User: The target is a type II toxin-antitoxin system RelE/ParE family toxin from Sphingomonas: MALIWTEGAIADLEHIRRYLGAIGRGAETRLAWAAIDTARRLDAYADHPAGCHDVALLRPFVLRVHGAGPTGFVLSVRQRGGAIR

The starting nanobody, numbered sequentially, is: DVQLVESGGGLVQPGGSLRLSCAASGRTVGFYSMGWFRQAPGKAREFVVAIEPLASPPDAVSLEGRFTISRDNAKNTVYLQINSLRPEDTAVYYCASTDDYDGDLLREPDVWDYWGQGTLVTVSS

Structure prediction before any mutation:
């Protein structure tokens, strides 16, 4: 599945990156690798459901993905129980 | 709500095998890290095996080769196969889930947010 990041998901990722950067200790770098690795795994995963689902990323954050044929849209990067604002 | 319910524990003979089950609800087991821990009386909870989100079972991280994790996506269930059972394997076994993807961190109990109630495995001496 090729992933396309929506503008909203990119904004979420940037907000989370800034938040993690304030904490320090390389957490924003870990977020970047998590996003890259998760995208690669989604491409290879055999049991993709159609439609909208959440996928683990970097605790406590998850990706919300909408599958549409050969393309997946990353709709948001969110924390359990709510979106990052 | 995420719920994890273990089953399959019991009394077994040394050298035997046992398969534990973890029925999950509230999340799809393939999209989250799933793992097994165990706790013997008087000891800290110990990592046994985990599988990262979107990973195949051969890519699982384990304490040692006697422990194998697998998934059944149709039943939304995770299994722990324990082979060559020894008396020191006697413990309560716990299923767990986390939003973290990174196998190096999965050995730490503090990373895991959701836990089952545990199932007791007793290996006779």
């Amino acid at each position: 599945m090729a992933l396309i990041w929506t503008e909203g998901a990119i904004a979420d990722l940037e907000h989370i990156r800034r938040y993690l950067g304030a904490i320090g200790r390389g957490a924003e770098t870990r977020l970047a690798w998590a996003a890259i690795d998760t995208a690669r795994r989604l491409d290879a995963y055999a049991d993709h459901p159609a439609g909208c689902h959440d996928v683990a990323l970097l605790r406590p954050f998850v990706l919300r993905v909408h599958g549409a044929g050969p393309t997946g849209f990353v709709l948001s990067v969110r924390q359990r129980g709510g979106a990052i604002r | 709500d995420v719920q994890l319910v273990e089953s399959g524990g019991g009394l077994v003979q040394p050298g035997g095998s046992l398969r534990l089950s973890c029925a999950a609800s509230g999340r799809t087991v393939g999209f989250y890290s799933m793992g097994w821990f165990r706790q013997a009386p008087g000891k800290a909870r110990e990592f046994v095996v985990a599988i990262e989100p979107l990973a195949s079972p051969p890519d699982a991280v384990s304490l040692e080769g006697r422990f194998t994790i697998s998934r059944d996506n149709a039943k939304n269930t995770v299994y722990l196969q324990i082979n060559s059972l020894r008396p020191e394997d006697t413990a309560v076994y716990y299923c767990a889930s986390t939003d973290d993807y990174d196998g190096d961190l999965l050995r730490e109990p503090d990373v895991w947010d959701y836990w089952g109630q545990g199932t007791l495995v007793t290996v006779s001496s």

Expert: All structures and binding outcomes here are computational predictions, not measurements.

User: The first trial puts tryptophan in place of the binder's Tyr114, in CDR3. What happens?

Expert: Predicted affinity increases. Tyr114 lies against the target's Arg80 and hydrogen-bonds to it. Tryptophan gives up that bond but keeps the contact, and its broader ring may suit arginine's flat, charged end. The binder also gains hydrogen bonds from Tyr32 and Asn73. This design becomes the baseline.

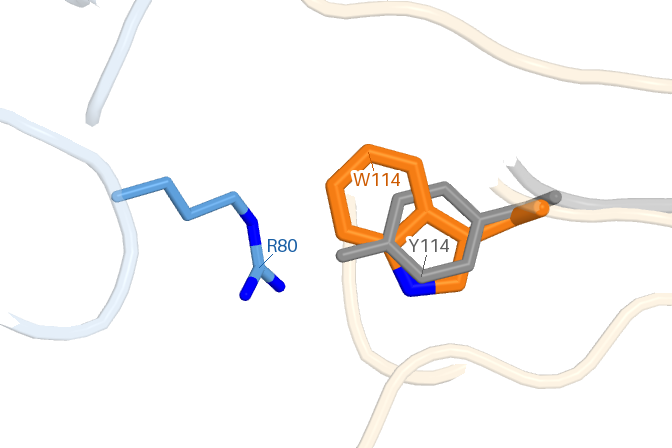
Tryptophan in place of Tyr114 beside Arg80, with the old side chain gray, the new one orange and target residues blue. These views use one predicted model apiece and draw its polar contacts as dashes; the discussion ignores those that don't recur across predictions.

User: What about lysine in place of Phe31 in CDR1, with valine in place of Thr98 in CDR3?

Expert: The pair is expected to hurt badly, and no reliable binding arrangement emerges. Phe31 nestles among the target's Tyr45, Pro49, His53 and Val55, whereas Thr98 only grazes the target. Putting a charge in that largely nonpolar pocket is a plausible cause, though the edits aren't separated.

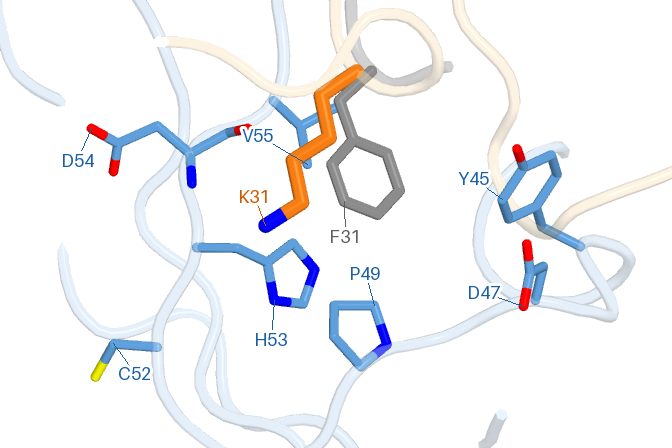
Lysine in place of Phe31, overlaid on the earlier pose near the target's Tyr45, Pro49, His53 and Val55.

User: And proline in place of Glu52 in CDR2, with aspartate in place of Val111 in CDR3?

Expert: Predicted affinity increases greatly, and both edits enter the baseline. Proline gives up Glu52's salt bridge to the target's Arg41, which now bonds to the backbone of the binder's Tyr101. Asp111 retains a backbone hydrogen bond to the target's Arg59 and brings negative charge near it. The binder's Asp110 also bonds to Arg59, and its Asp102 pairs with the target's Arg30. CDR3 may be better seated, but neither edit can be credited alone.

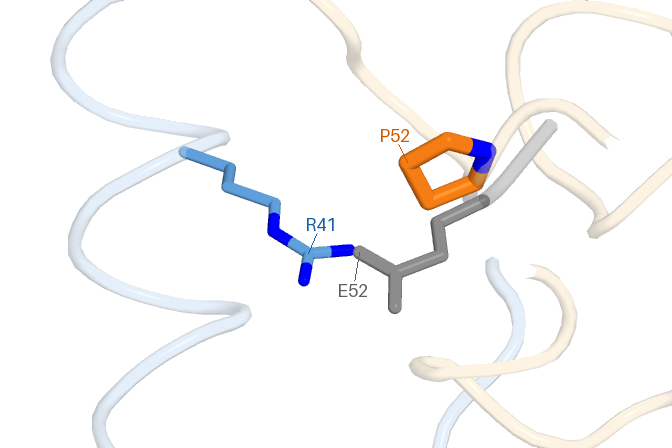
Proline in place of Glu52, beside the target's Arg41.

User: Next, within CDR3, glutamate in place of Asp102 and tyrosine in place of Asp111?

Expert: These are predicted to be very damaging. The longer Glu102 swaps the target's Arg30 for Arg41 and comes close to the like-charged Asp37. Tyr111 loses the bond to the target's Arg59, and the backbone bonds from the binder's Tyr101 and Asp110 disappear too. A new salt bridge apparently cannot make up for that network.

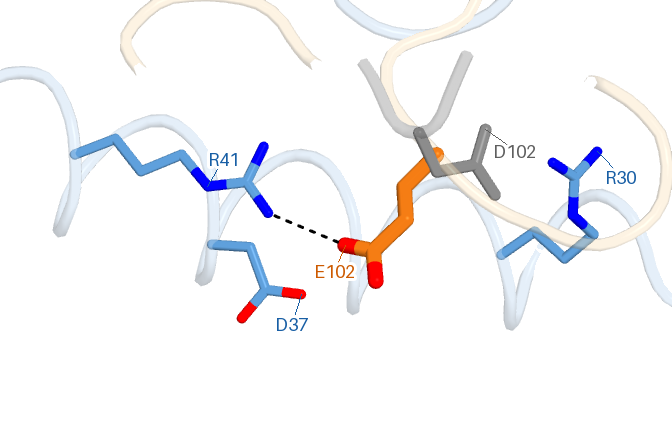
Glutamate in place of Asp102, with the target's Arg30, Asp37 and Arg41.

User: How do tyrosine in place of Asp99 and alanine in place of Asp110 fare in that loop?

Expert: They are expected to hurt. Both positions keep their backbone hydrogen bonds, to the target's Leu57 and Arg59 respectively, but Tyr99 cannot reproduce aspartate's salt bridge with the target's Arg80. Removing two negative charges beside these arginines probably costs more than the ring adds.

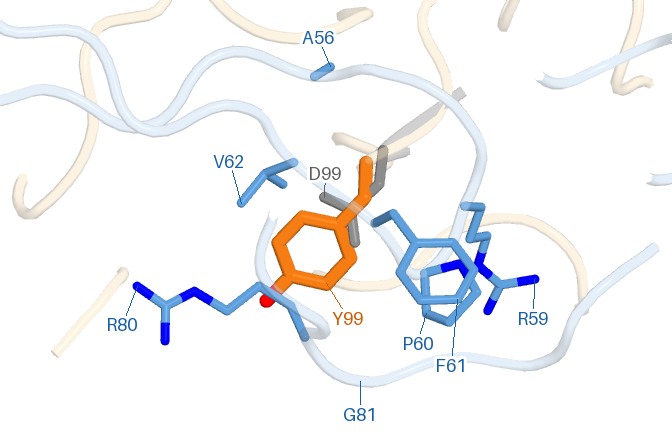
Tyrosine in place of Asp99, near the target's Arg59, Val62 and Arg80.

User: What does tyrosine in place of CDR3's Asp100 do by itself?

Expert: It is predicted to be very harmful, leaving no dependable model of the complex. Asp100 rests against the target's Arg59 and hydrogen-bonds to its backbone. A short, acidic side chain can accept that bond at close range, which a bulky ring presumably cannot.

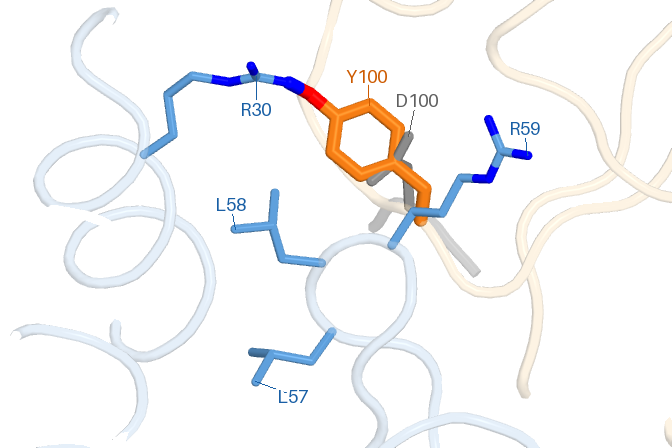
Tyrosine in place of Asp100, near the target's Leu57, Leu58 and Arg59.

User: And leucine in place of Gly30, in CDR1?

Expert: That is predicted to be harmless, with no clear gain. Leucine packs against the target's Tyr45, which glycine hardly reaches, but two CDR2 contacts and the binder's Asp102 salt bridge vanish, perhaps offsetting it. The baseline keeps glycine.

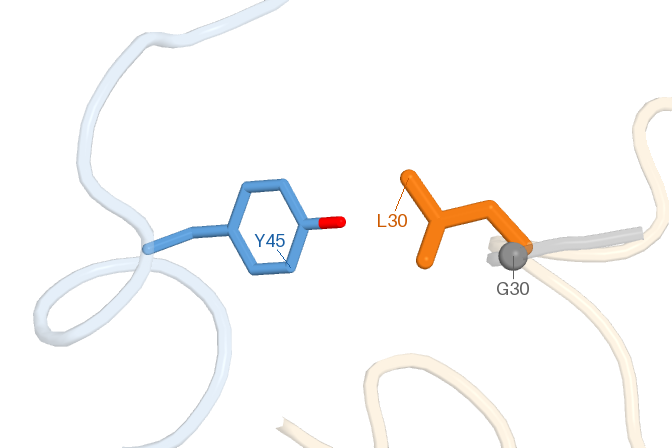
Leucine in place of Gly30, beside the target's Tyr45.

User: Suppose CDR3 takes tyrosine in place of Asp111 and glutamine in place of Trp112?

Expert: Predicted affinity decreases sharply. Tyr111 leans on the target's Arg59 without the former backbone bond, and Gln112 loses tryptophan's faint contact there. The binder's Tyr101 again loses its bond to the target's Arg41. Both designs with Tyr111 fare poorly, which casts suspicion on it, although each carries another edit.

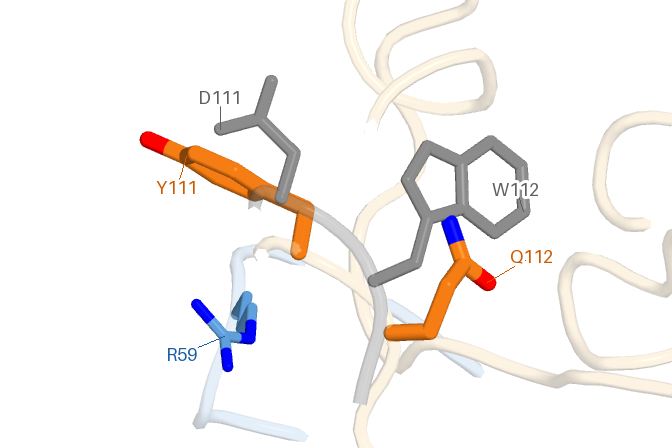
Tyrosine in place of Asp111 and glutamine in place of Trp112, with the target's Arg59.

User: What if leucine in place of Gly30 comes with tyrosine in place of Phe31?

Expert: This combination is predicted to be advantageous and becomes the baseline. Tyr31 keeps phenylalanine's contacts with the target's Pro49, His53 and Val55, reaches Leu42, and adds a hydrogen bond to His48. The binder's Leu30 now covers the target's Tyr45. Since leucine alone makes little difference, the gain likely comes from tyrosine, possibly with leucine's support.

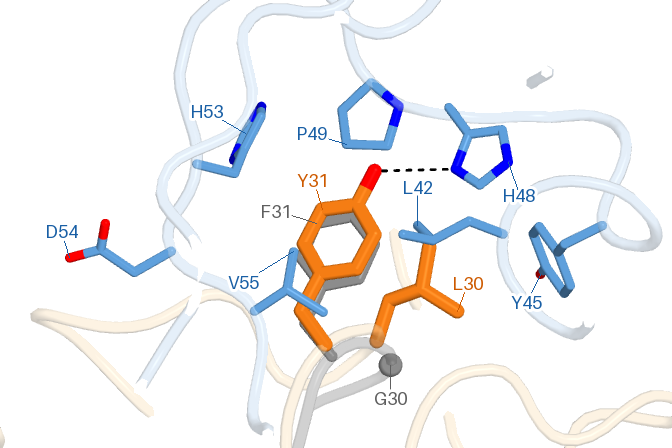
Tyrosine in place of Phe31 and leucine in place of Gly30, with the target's Leu42, Tyr45, His48 and Pro49.

User: How about asparagine in place of the new Tyr31?

Expert: It is expected to hurt a great deal. Asparagine still hydrogen-bonds to the target's His48 and Ala56, and adds a bond to the backbone of Asp54, but loses the packing against Leu42, Pro49 and His53. Filling this pocket seems to matter more than extra hydrogen bonds.

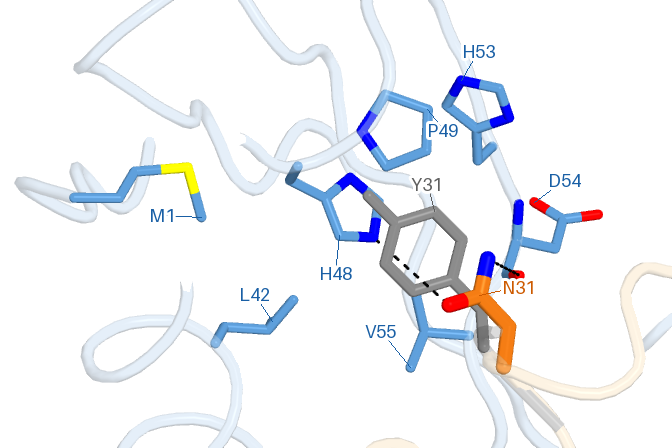
Asparagine in place of Tyr31, near the target's Leu42, His48, Pro49 and Asp54.

User: Then glutamine in place of Tyr31, with arginine in place of Asp100?

Expert: The change is predicted to be severely damaging, and the binder finds no convincing placement. Glutamine removes the ring from the pocket, while arginine puts a positive charge beside the target's Arg59. Either could be responsible.

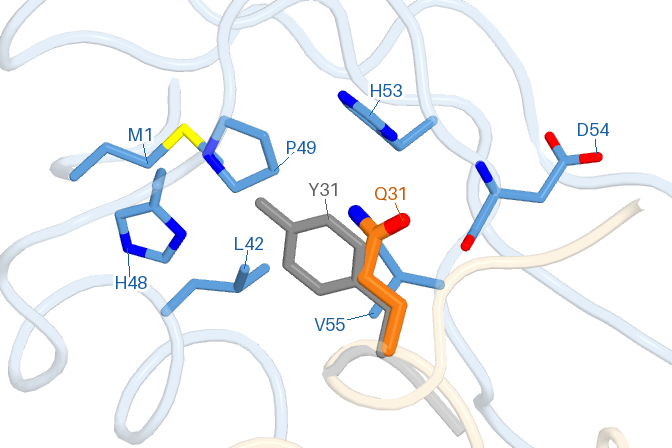
Glutamine in place of Tyr31, overlaid on the earlier pose near the target's Leu42, His48 and His53.

User: What follows from tyrosine in place of Asp100 and leucine in place of Asp113, both in CDR3?

Expert: Predicted affinity decreases steeply. Tyr100 bonds to the target's Asp37 instead of the Arg59 backbone, and Leu113 forfeits salt bridges to the target's Arg59 and Arg80. The backbone bond between the binder's Asp99 and the target's Leu57 also breaks, suggesting that the loop has lost its anchoring.

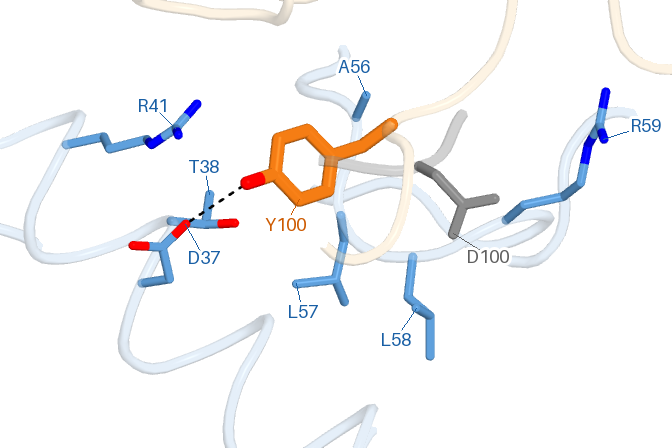
Tyrosine in place of Asp100, with the target's Asp37, Leu57, Leu58 and Arg59.

User: And serine in place of Thr98, alongside tyrosine in place of Asp100?

Expert: Together they are predicted to be very harmful. Ser98, like threonine, makes only marginal contact. Tyr100 lies against the target's Leu58 and Arg59 but lacks aspartate's hydrogen bond to the backbone. That bond is missing in both Tyr100 designs that yield a reliable model, so its loss is the likelier cause.

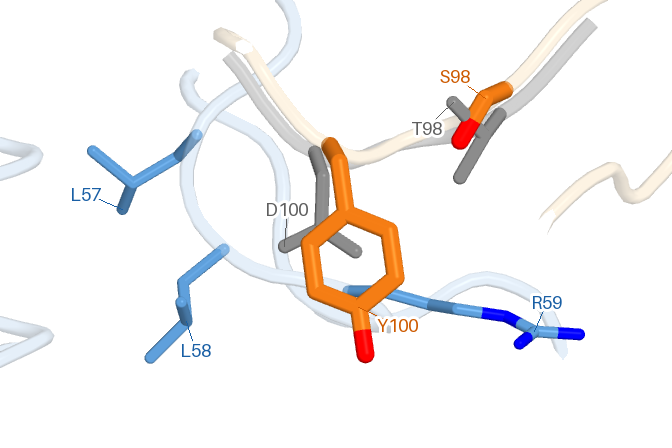
Tyrosine in place of Asp100 and serine in place of Thr98, near the target's Leu57, Leu58 and Arg59.

User: What about phenylalanine in place of CDR2's Leu54, with glutamate in place of Thr98?

Expert: Those edits are expected to hurt substantially. Phe54 keeps leucine's contacts with the target's Arg41, Leu42 and Tyr45 and adds His48, while Glu98 makes no lasting contact. The binder shifts, breaking hydrogen bonds from its Tyr31, Pro53 and Asn73. Either the larger ring or the new charge may displace it.

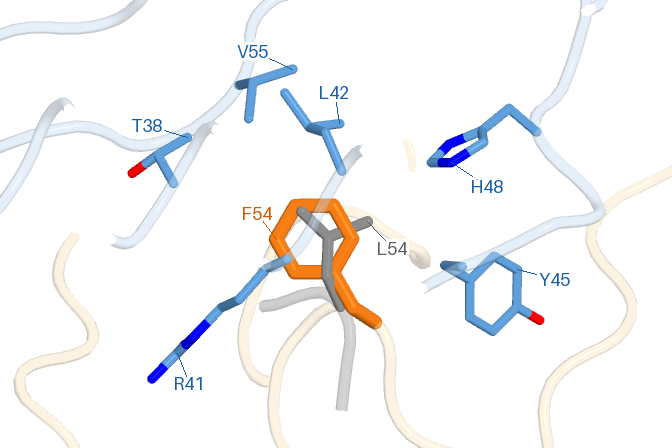
Phenylalanine in place of Leu54, among the target's Arg41, Leu42, Tyr45 and His48.

User: Does valine in place of Ala55, in CDR2, change anything?

Expert: It is predicted to be tolerated, leaving affinity about level. Both side chains merely brush the target's Tyr45, so the added bulk seems to have little to grip. The baseline stays as it is.

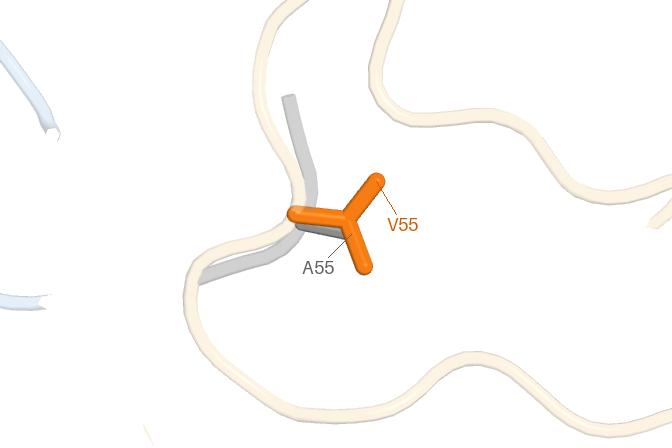
Valine in place of Ala55, with no target residue near enough to be drawn.

User: How does CDR1 take valine in place of Leu30 and arginine in place of Tyr31?

Expert: Predicted affinity decreases greatly. Val30 still touches the target's Tyr45. Arg31 gains a bond to the backbone of the target's Asp54 but loses Leu42, Pro49 and the His48 hydrogen bond. This resembles the asparagine result and points to the missing ring, though valine may contribute.

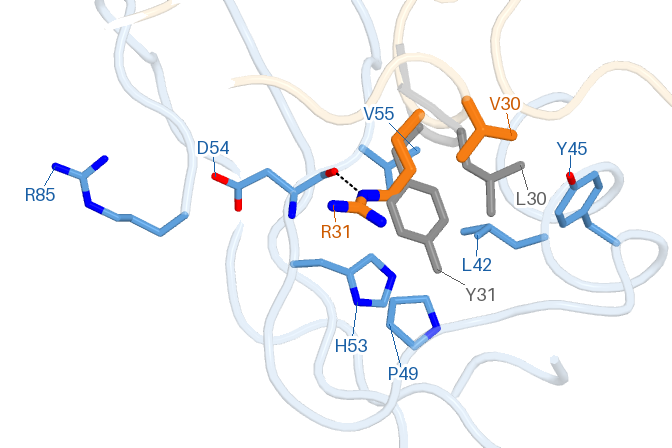
Arginine in place of Tyr31 and valine in place of Leu30, near the target's Tyr45, His53, Asp54 and Val55.

User: And arginine in place of Pro53 in CDR2, with proline in place of Asp110 in CDR3?

Expert: The pair is predicted to be harmful. Arg53 gains a salt bridge to the target's Asp37 and hydrogen bonds to Thr38 and Ala56, but sits near the positive Arg41, to which proline's backbone bonds in the baseline. Pro110 loses its hold on the target's Arg59, and the binder's Asp100 and Tyr101 each lose a hydrogen bond. These losses appear to outweigh the gains.

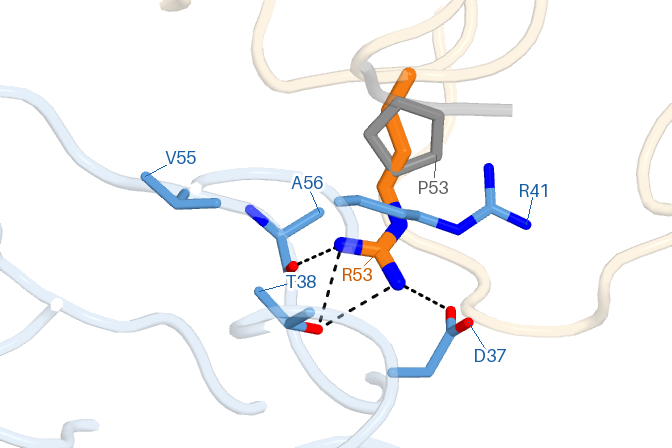
Arginine in place of Pro53, with the target's Asp37, Thr38, Arg41 and Ala56.

User: Which design is best overall, and what does this target want?

Expert: The best carries Leu30, Tyr31, Pro52, Asp111 and Trp114, with a confidently modelled interface and much higher predicted affinity than the start: DVQLVESGGGLVQPGGSLRLSCAASGRTVLYYSMGWFRQAPGKAREFVVAIPPLASPPDAVSLEGRFTISRDNAKNTVYLQINSLRPEDTAVYYCASTDDYDGDLLREPDDWDWWGQGTLVTVSS

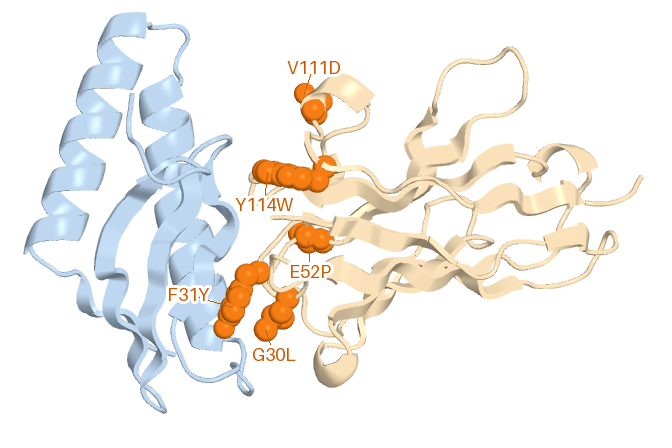
The final complex, with the target pale blue, the binder pale orange and side chains that differ from the start as orange spheres.

The predictions favor an aromatic ring at binder position 31, preferably tyrosine, which fills the pocket formed by the target's Leu42, Pro49, His53 and Val55 and bonds to His48. The binder's Leu30 and Leu54 cover the neighboring target Tyr45, though position 30 and the peripheral position 55 seem permissive.

Around the target's Arg59 and Arg80, they favor an acidic CDR3, with aspartate most clearly at 100 and, from paired edits, at 99, 110, 111 and 113, plus tryptophan at 114. Pro52 is favored in combination with Asp111. Backbone hydrogen bonds from the binder's Pro53 and Tyr101 to the target's Arg41, and from its Tyr31 and Asp99 to the target's Ala56 and Leu57, appear worth preserving.

They disfavor nonaromatic polar or charged residues at binder position 31, bulky replacements for the CDR3 aspartates, and new side-chain contacts that come at the expense of those backbone bonds.